The target is the TrfB transcriptional repressor protein domain-containing protein from Pseudomonadaceae, possibly a single domain of it.

Target sequence: MQPKYTAEQWDRIKPAMRNLAFATVEMARAVLVEGKRPSDVAKEVGETRQLVYAAIKRVRNVLDKHQEAGLVPVMVWLPPELAAQVMEMAKPYMDTQPAPKKAAKDA

Starting minibinder sequence: SKEREKKLKALFDEFDDKSDDIDEKLKKKFPPGAPEKEMEAAAKKEGDKLIKDLLKKYGLEEKAVKKELKKQMAGTIKFFLDMMKPNN

Every structure and binding outcome here comes from computational prediction, and none has been measured.

Problem: How does the starting binder fare with glutamate in place of Lys78, on its third helix?

Solution: It ranks higher and becomes the current lead. Lys78 has no steady partner, whereas Glu78 rests against the target's Lys57 and forms a salt bridge with it. Turning a like charge into an opposite one probably accounts for the gain.

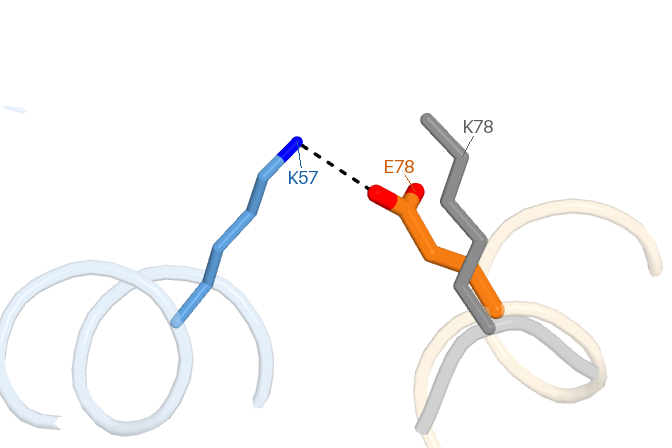
Glutamate (orange) in place of Lys78 (gray), with the target's Lys57 (blue). Dashes in these pictures mark polar contacts in a single prediction; the text goes by what most predictions agree on, which may be fewer bonds.

Problem: What happens with tryptophan in place of Phe79, the next residue along the binder's third helix?

Solution: Predicted affinity is lower, so Phe79 stays. Both rings lie against the target's Met1, Val31, Pro38, Tyr53 and Ile56, a largely hydrophobic patch. Elsewhere, the binder's Asp20 loses its hydrogen bond to target Tyr53, and its Asn87 parts from target Tyr5. The larger ring may fit less well and disturb the surrounding interface.

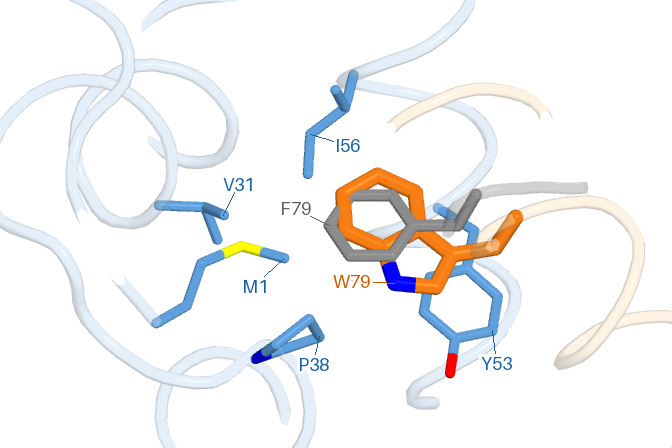
Tryptophan in place of Phe79, with the target's Met1, Val31, Pro38, Tyr53 and Ile56.

Problem: How does methionine in place of Gln72, earlier on the same helix, compare with the current lead?

Solution: The edit is computed to be unfavorable and is dropped. Gln72 sits against the target's Gln50 and hydrogen bonds to it through its own backbone, while methionine only grazes target Arg49 and Gln50. This polar surface seems to offer little to a hydrophobic side chain.

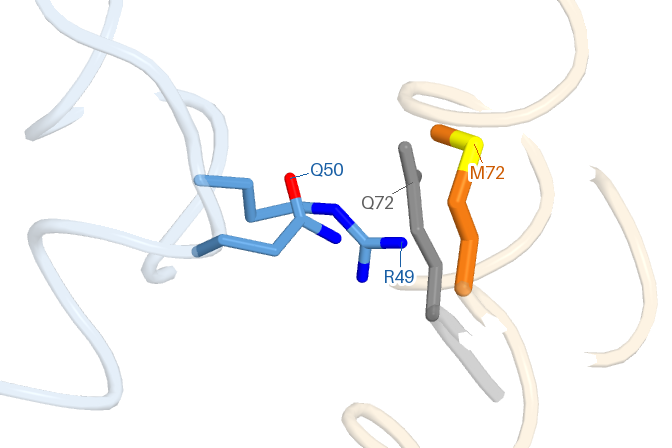
Methionine in place of Gln72, with the target's Arg49 and Gln50.

Problem: On the binder's first helix, what is the effect of valine in place of Asp20?

Solution: The variant ranks lower and is set aside. Asp20 nestles against the target's Arg37 and Pro38 and hydrogen bonds to its Tyr53 and to both the backbone and side chain of its Ser39. Valine, whose side chain cannot hydrogen bond, keeps only the contact with Arg37. The binder's Asp17 also loses its salt bridge to that arginine.

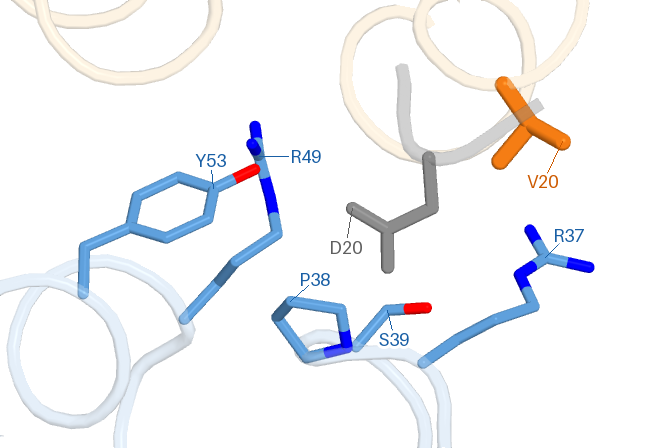
Valine in place of Asp20, with the target's Arg37, Pro38, Ser39, Arg49 and Tyr53.

Problem: Back on the third helix, where does the binder rank with valine in place of Phe79?

Solution: It ranks far lower, and Phe79 is kept. The binder can no longer be placed on the target with confidence, so there are no new contacts to read. Valine is probably too small to cover the hydrophobic patch. With tryptophan also ranking lower, phenylalanine looks well matched in size.

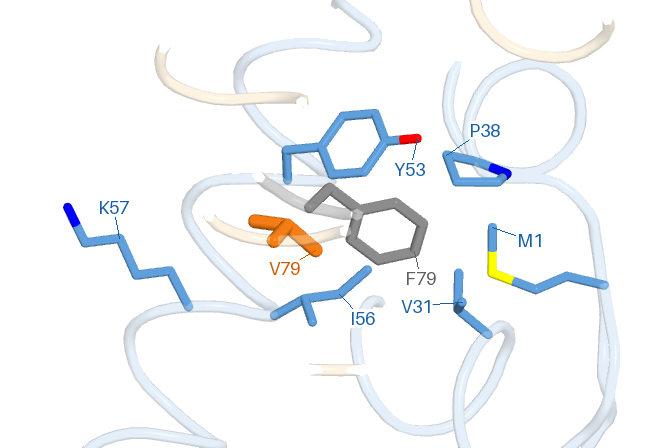
Valine in place of Phe79, with the target's Met1, Val31, Pro38, Tyr53, Ile56 and Lys57.

Problem: What follows from asparagine in place of Asp23, on the binder's first helix?

Solution: Predicted affinity is about the same, and the current lead stands. Aspartate only brushes the target's Met1, and asparagine only brushes its Tyr53. Hydrogen bonds come and go elsewhere, but removing the charge at this peripheral position makes little net difference.

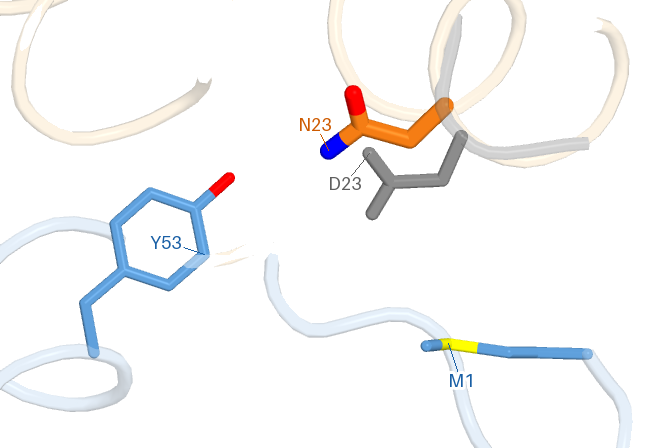
Asparagine in place of Asp23, with the target's Met1 and Tyr53.

Problem: How does the binder respond to isoleucine in place of Asp20?

Solution: This edit is computed to be unfavorable, so aspartate remains. Isoleucine makes only glancing contact with the target's Arg37 and gives up the hydrogen bonds to its Ser39 and Tyr53. As with valine, the missing polar group is the likely cause.

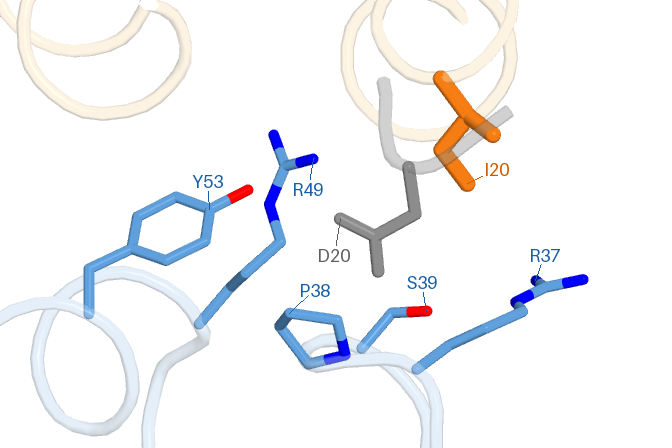
Isoleucine in place of Asp20, with the target's Arg37, Pro38, Ser39, Arg49 and Tyr53.

Problem: In the loop at the binder's C-terminus, what does glutamine in place of Pro86 do?

Solution: Predicted affinity is lower, and proline is retained. Pro86 scarcely reaches the target's Lys4 and Arg60, while glutamine settles against Arg60. However, the binder's Asp82 loses its salt bridge to that arginine, and its Asp20 and Gln72 lose contacts too. Proline's rigidity may help hold the loop in a useful shape.

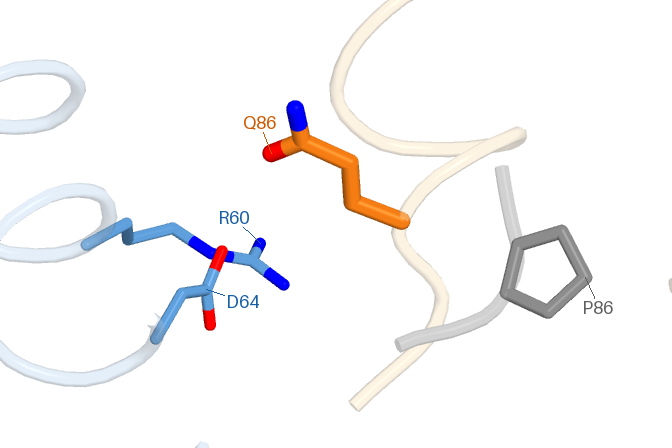
Glutamine in place of Pro86, with the old binder laid onto the new pose and the target's Arg60 and Asp64 drawn.

Problem: What comes of leucine in place of Asp20 on the binder's first helix?

Solution: Leucine ranks lower and is not kept. It leans on the target's Arg37 without replacing aspartate's hydrogen bonds. Nearby, binder Asp13 gains a salt bridge to target Lys43, while binder Asp21 loses one to Arg37. Leucine suits helices well, so lost polarity explains the three hydrophobic edits here more plausibly than helix strain does.

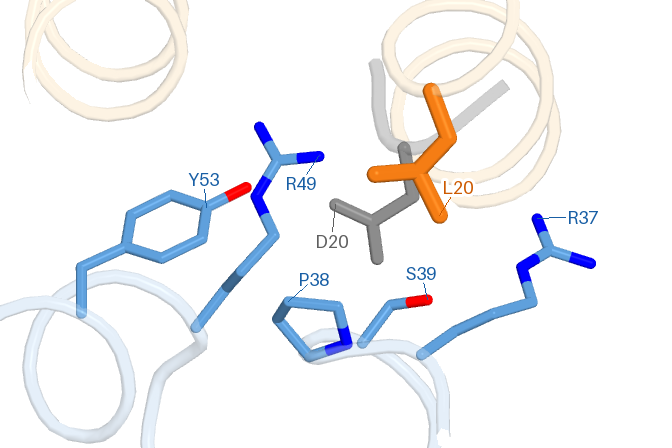
Leucine in place of Asp20, with the target's Arg37, Pro38, Ser39, Arg49 and Tyr53.

Problem: One turn along that helix, how does valine in place of Asp23 fare?

Solution: The edit is computed to be favorable and joins Glu78 in the current lead. Like aspartate, valine hardly meets the target's Met1, so its own contacts do not explain the result. The effect may be indirect: binder Asp20 gains a salt bridge to target Arg37, and binder Lys27 hydrogen bonds to the backbone of target Gln2, although other contacts lapse.

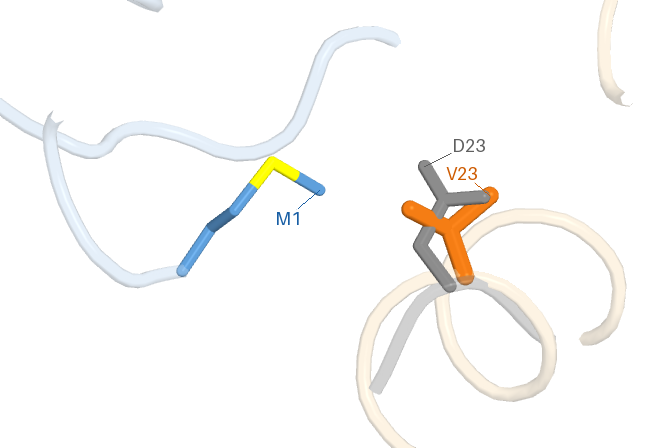
Valine in place of Asp23, with the target's Met1.

Problem: What is the outcome with threonine in place of Lys85, in the binder's terminal loop?

Solution: The design ranks lower, so Lys85 stays. Either residue hydrogen bonds through its backbone to the target's Lys4, but with threonine the binder's Met83 loses its own backbone bond to that lysine. The branched side chain may shift the local backbone.

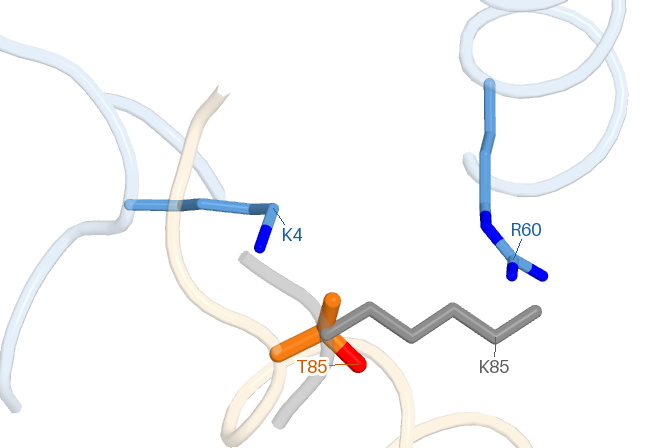
Threonine in place of Lys85, with the target's Lys4 and Arg60.

Problem: At the tip of the same loop, how does threonine in place of Asn88 compare?

Solution: The ranking is essentially unchanged, and the edit is not carried forward. Threonine preserves the backbone hydrogen bond to the target's Gln67 and adds one from its side chain. An extra bond at a chain end, where water and flexibility compete, may be worth little.

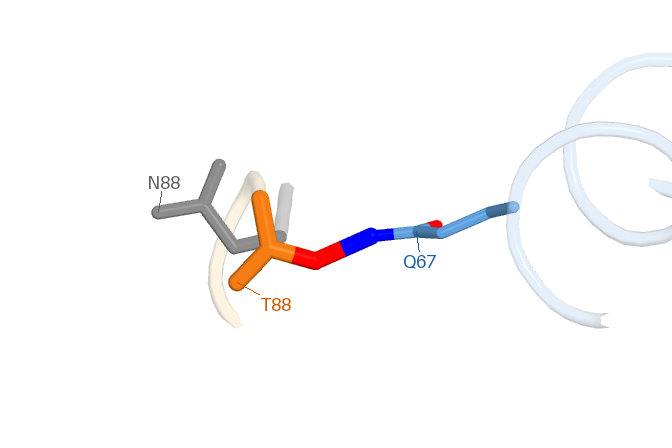
Threonine in place of Asn88, with the target's Gln67.

Problem: What happens with tryptophan in place of Asn87, also in the binder's terminal loop?

Solution: Predicted affinity is higher, and Trp87 enters the current lead. Asn87 engages only the target's Lys4, through close contact and hydrogen bonds. Tryptophan gives up those bonds but spreads across target Lys4, Tyr5, Leu32, Ile56 and Arg60, while the backbones of binder Asp82 and Pro86 gain hydrogen bonds to Arg60. Burying the broad ring probably outweighs the contacts lost here and elsewhere.

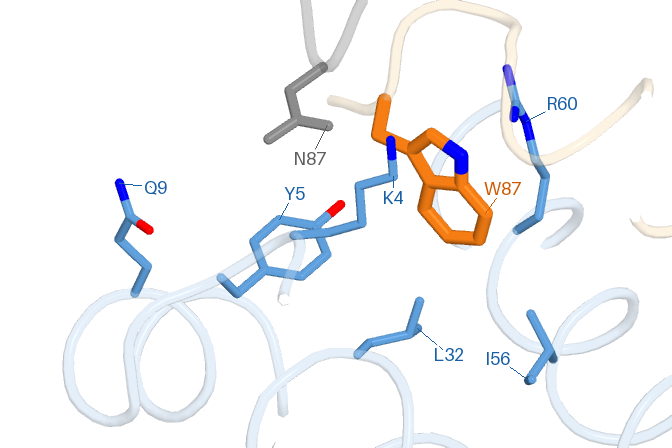
Tryptophan in place of Asn87, with the target's Lys4, Tyr5, Gln9, Leu32, Ile56 and Arg60.

Problem: How does a trial of arginine in place of Thr76, on the binder's third helix, turn out?

Solution: It is computed to be strongly unfavorable, and threonine remains. Thr76 hydrogen bonds to the target's Arg49 and Tyr53 and tucks against the tyrosine. With arginine, no reliable model of the complex emerges. A long, positive side chain would plausibly crowd this spot and repel Arg49.

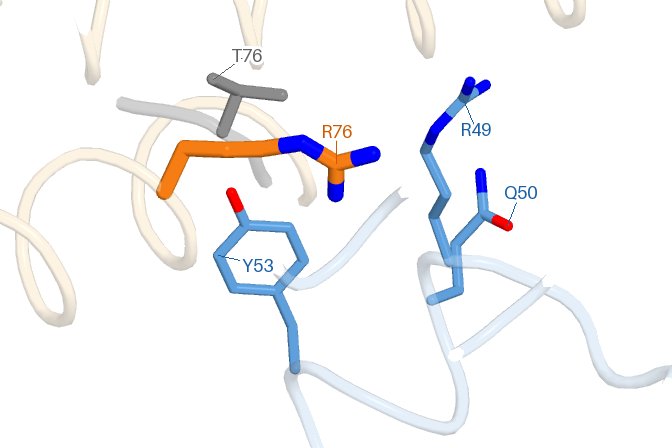
Arginine in place of Thr76, with the target's Arg49, Gln50 and Tyr53.

Problem: Where does the binder rank with glutamate in place of Asp20?

Solution: It ranks about level with the current lead, which keeps aspartate. Glutamate retains the salt bridge to the target's Arg37 and the hydrogen bonds to its Ser39. It also reaches target Arg49, though binder Thr76 loses hold of target Tyr53. Set beside the hydrophobic edits, this suggests that the carboxylate matters more than the exact length.

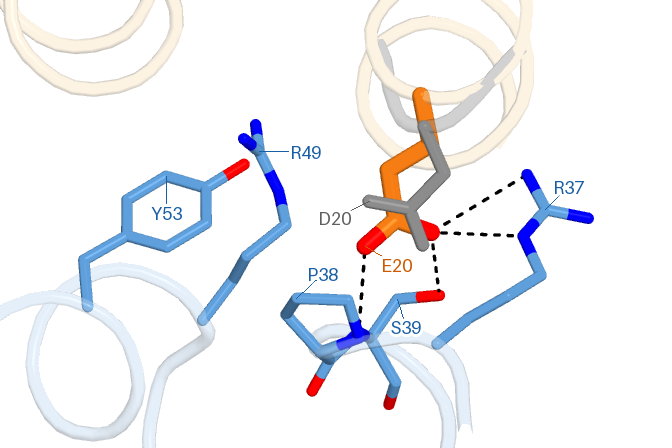
Glutamate in place of Asp20, with the target's Arg37, Pro38, Ser39, Arg49 and Tyr53.

Problem: Near the end of the binder's third helix, what does alanine in place of Asp82 do?

Solution: With alanine, predicted affinity is lower, so Asp82 stays. Both residues hydrogen bond through their backbone to the target's Arg60, leaving the result unexplained by contacts. A negative charge near that arginine may help even without a steady salt bridge.

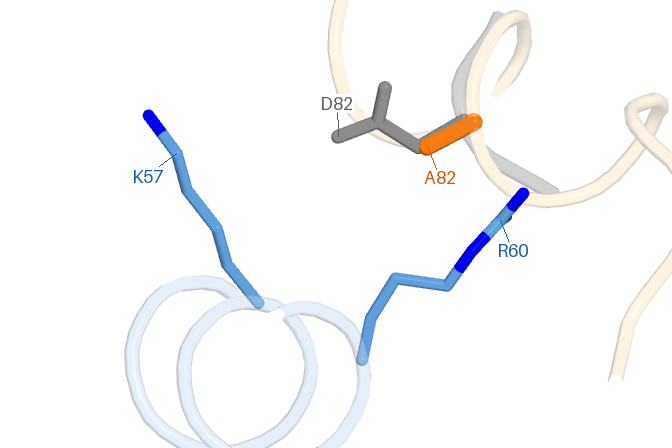
Alanine in place of Asp82, with the target's Lys57 and Arg60.

Problem: What is the effect of threonine in place of Asp17, on the binder's first helix?

Solution: The variant ranks higher and becomes the current lead. Asp17's salt bridge with the target's Arg37 gives way to a hydrogen bond from the threonine backbone. Meanwhile, binder Glu24 leaves target Met1 and forms a salt bridge with Arg37. With other acids available to that arginine, a charge at position 17 may be surplus.

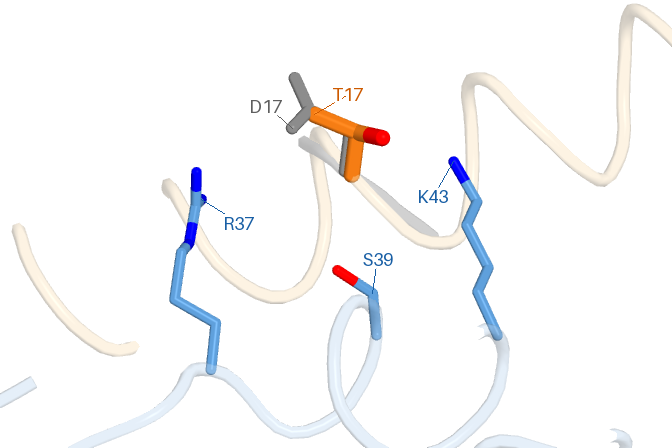
Threonine in place of Asp17, with the target's Arg37, Ser39 and Lys43.

The best design overall carries Thr17, Val23, Glu78 and Trp87, and it ranks far higher than the start, with a confidently predicted interface.

Final sequence: SKEREKKLKALFDEFDTKSDDIVEKLKKKFPPGAPEKEMEAAAKKEGDKLIKDLLKKYGLEEKAVKKELKKQMAGTIEFFLDMMKPWN

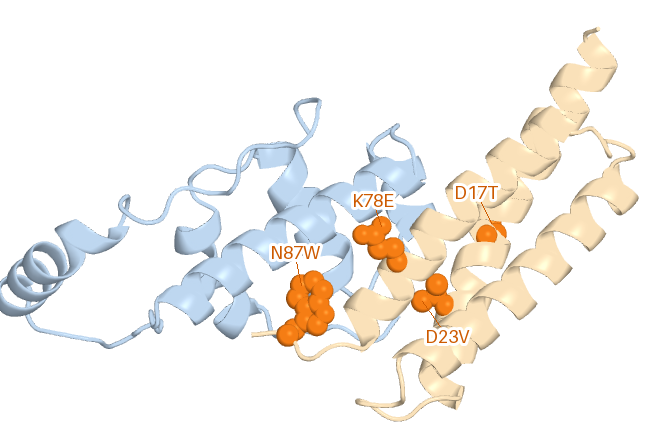
The whole final complex, with the target pale blue, the binder pale orange and the side chains that differ from the start as orange spheres.

Against this target, the predictions favor aromatic anchors flanked by well-placed acids. At binder position 79 they prefer phenylalanine, lying on the target's Met1, Pro38, Tyr53 and Ile56. At position 87 they prefer tryptophan, spanning its Lys4, Tyr5, Leu32, Ile56 and Arg60. They favor aspartate or glutamate at position 20 for target Arg37 and Ser39, glutamate at 78 for target Lys57, and aspartate at 82 near target Arg60. The binder's small, polar Thr76 suits target Arg49 and Tyr53, and its Gln72 suits target Gln50. Acids are not favored everywhere, since threonine at 17 and valine at 23 both rank higher than aspartate.

The predictions weigh most heavily against shrinking the binder's Phe79 to valine or putting arginine at position 76. They also disfavor tryptophan at 79, hydrophobic side chains at 20, methionine at 72, alanine at 82, and threonine at 85 or glutamine at 86 in the terminal loop.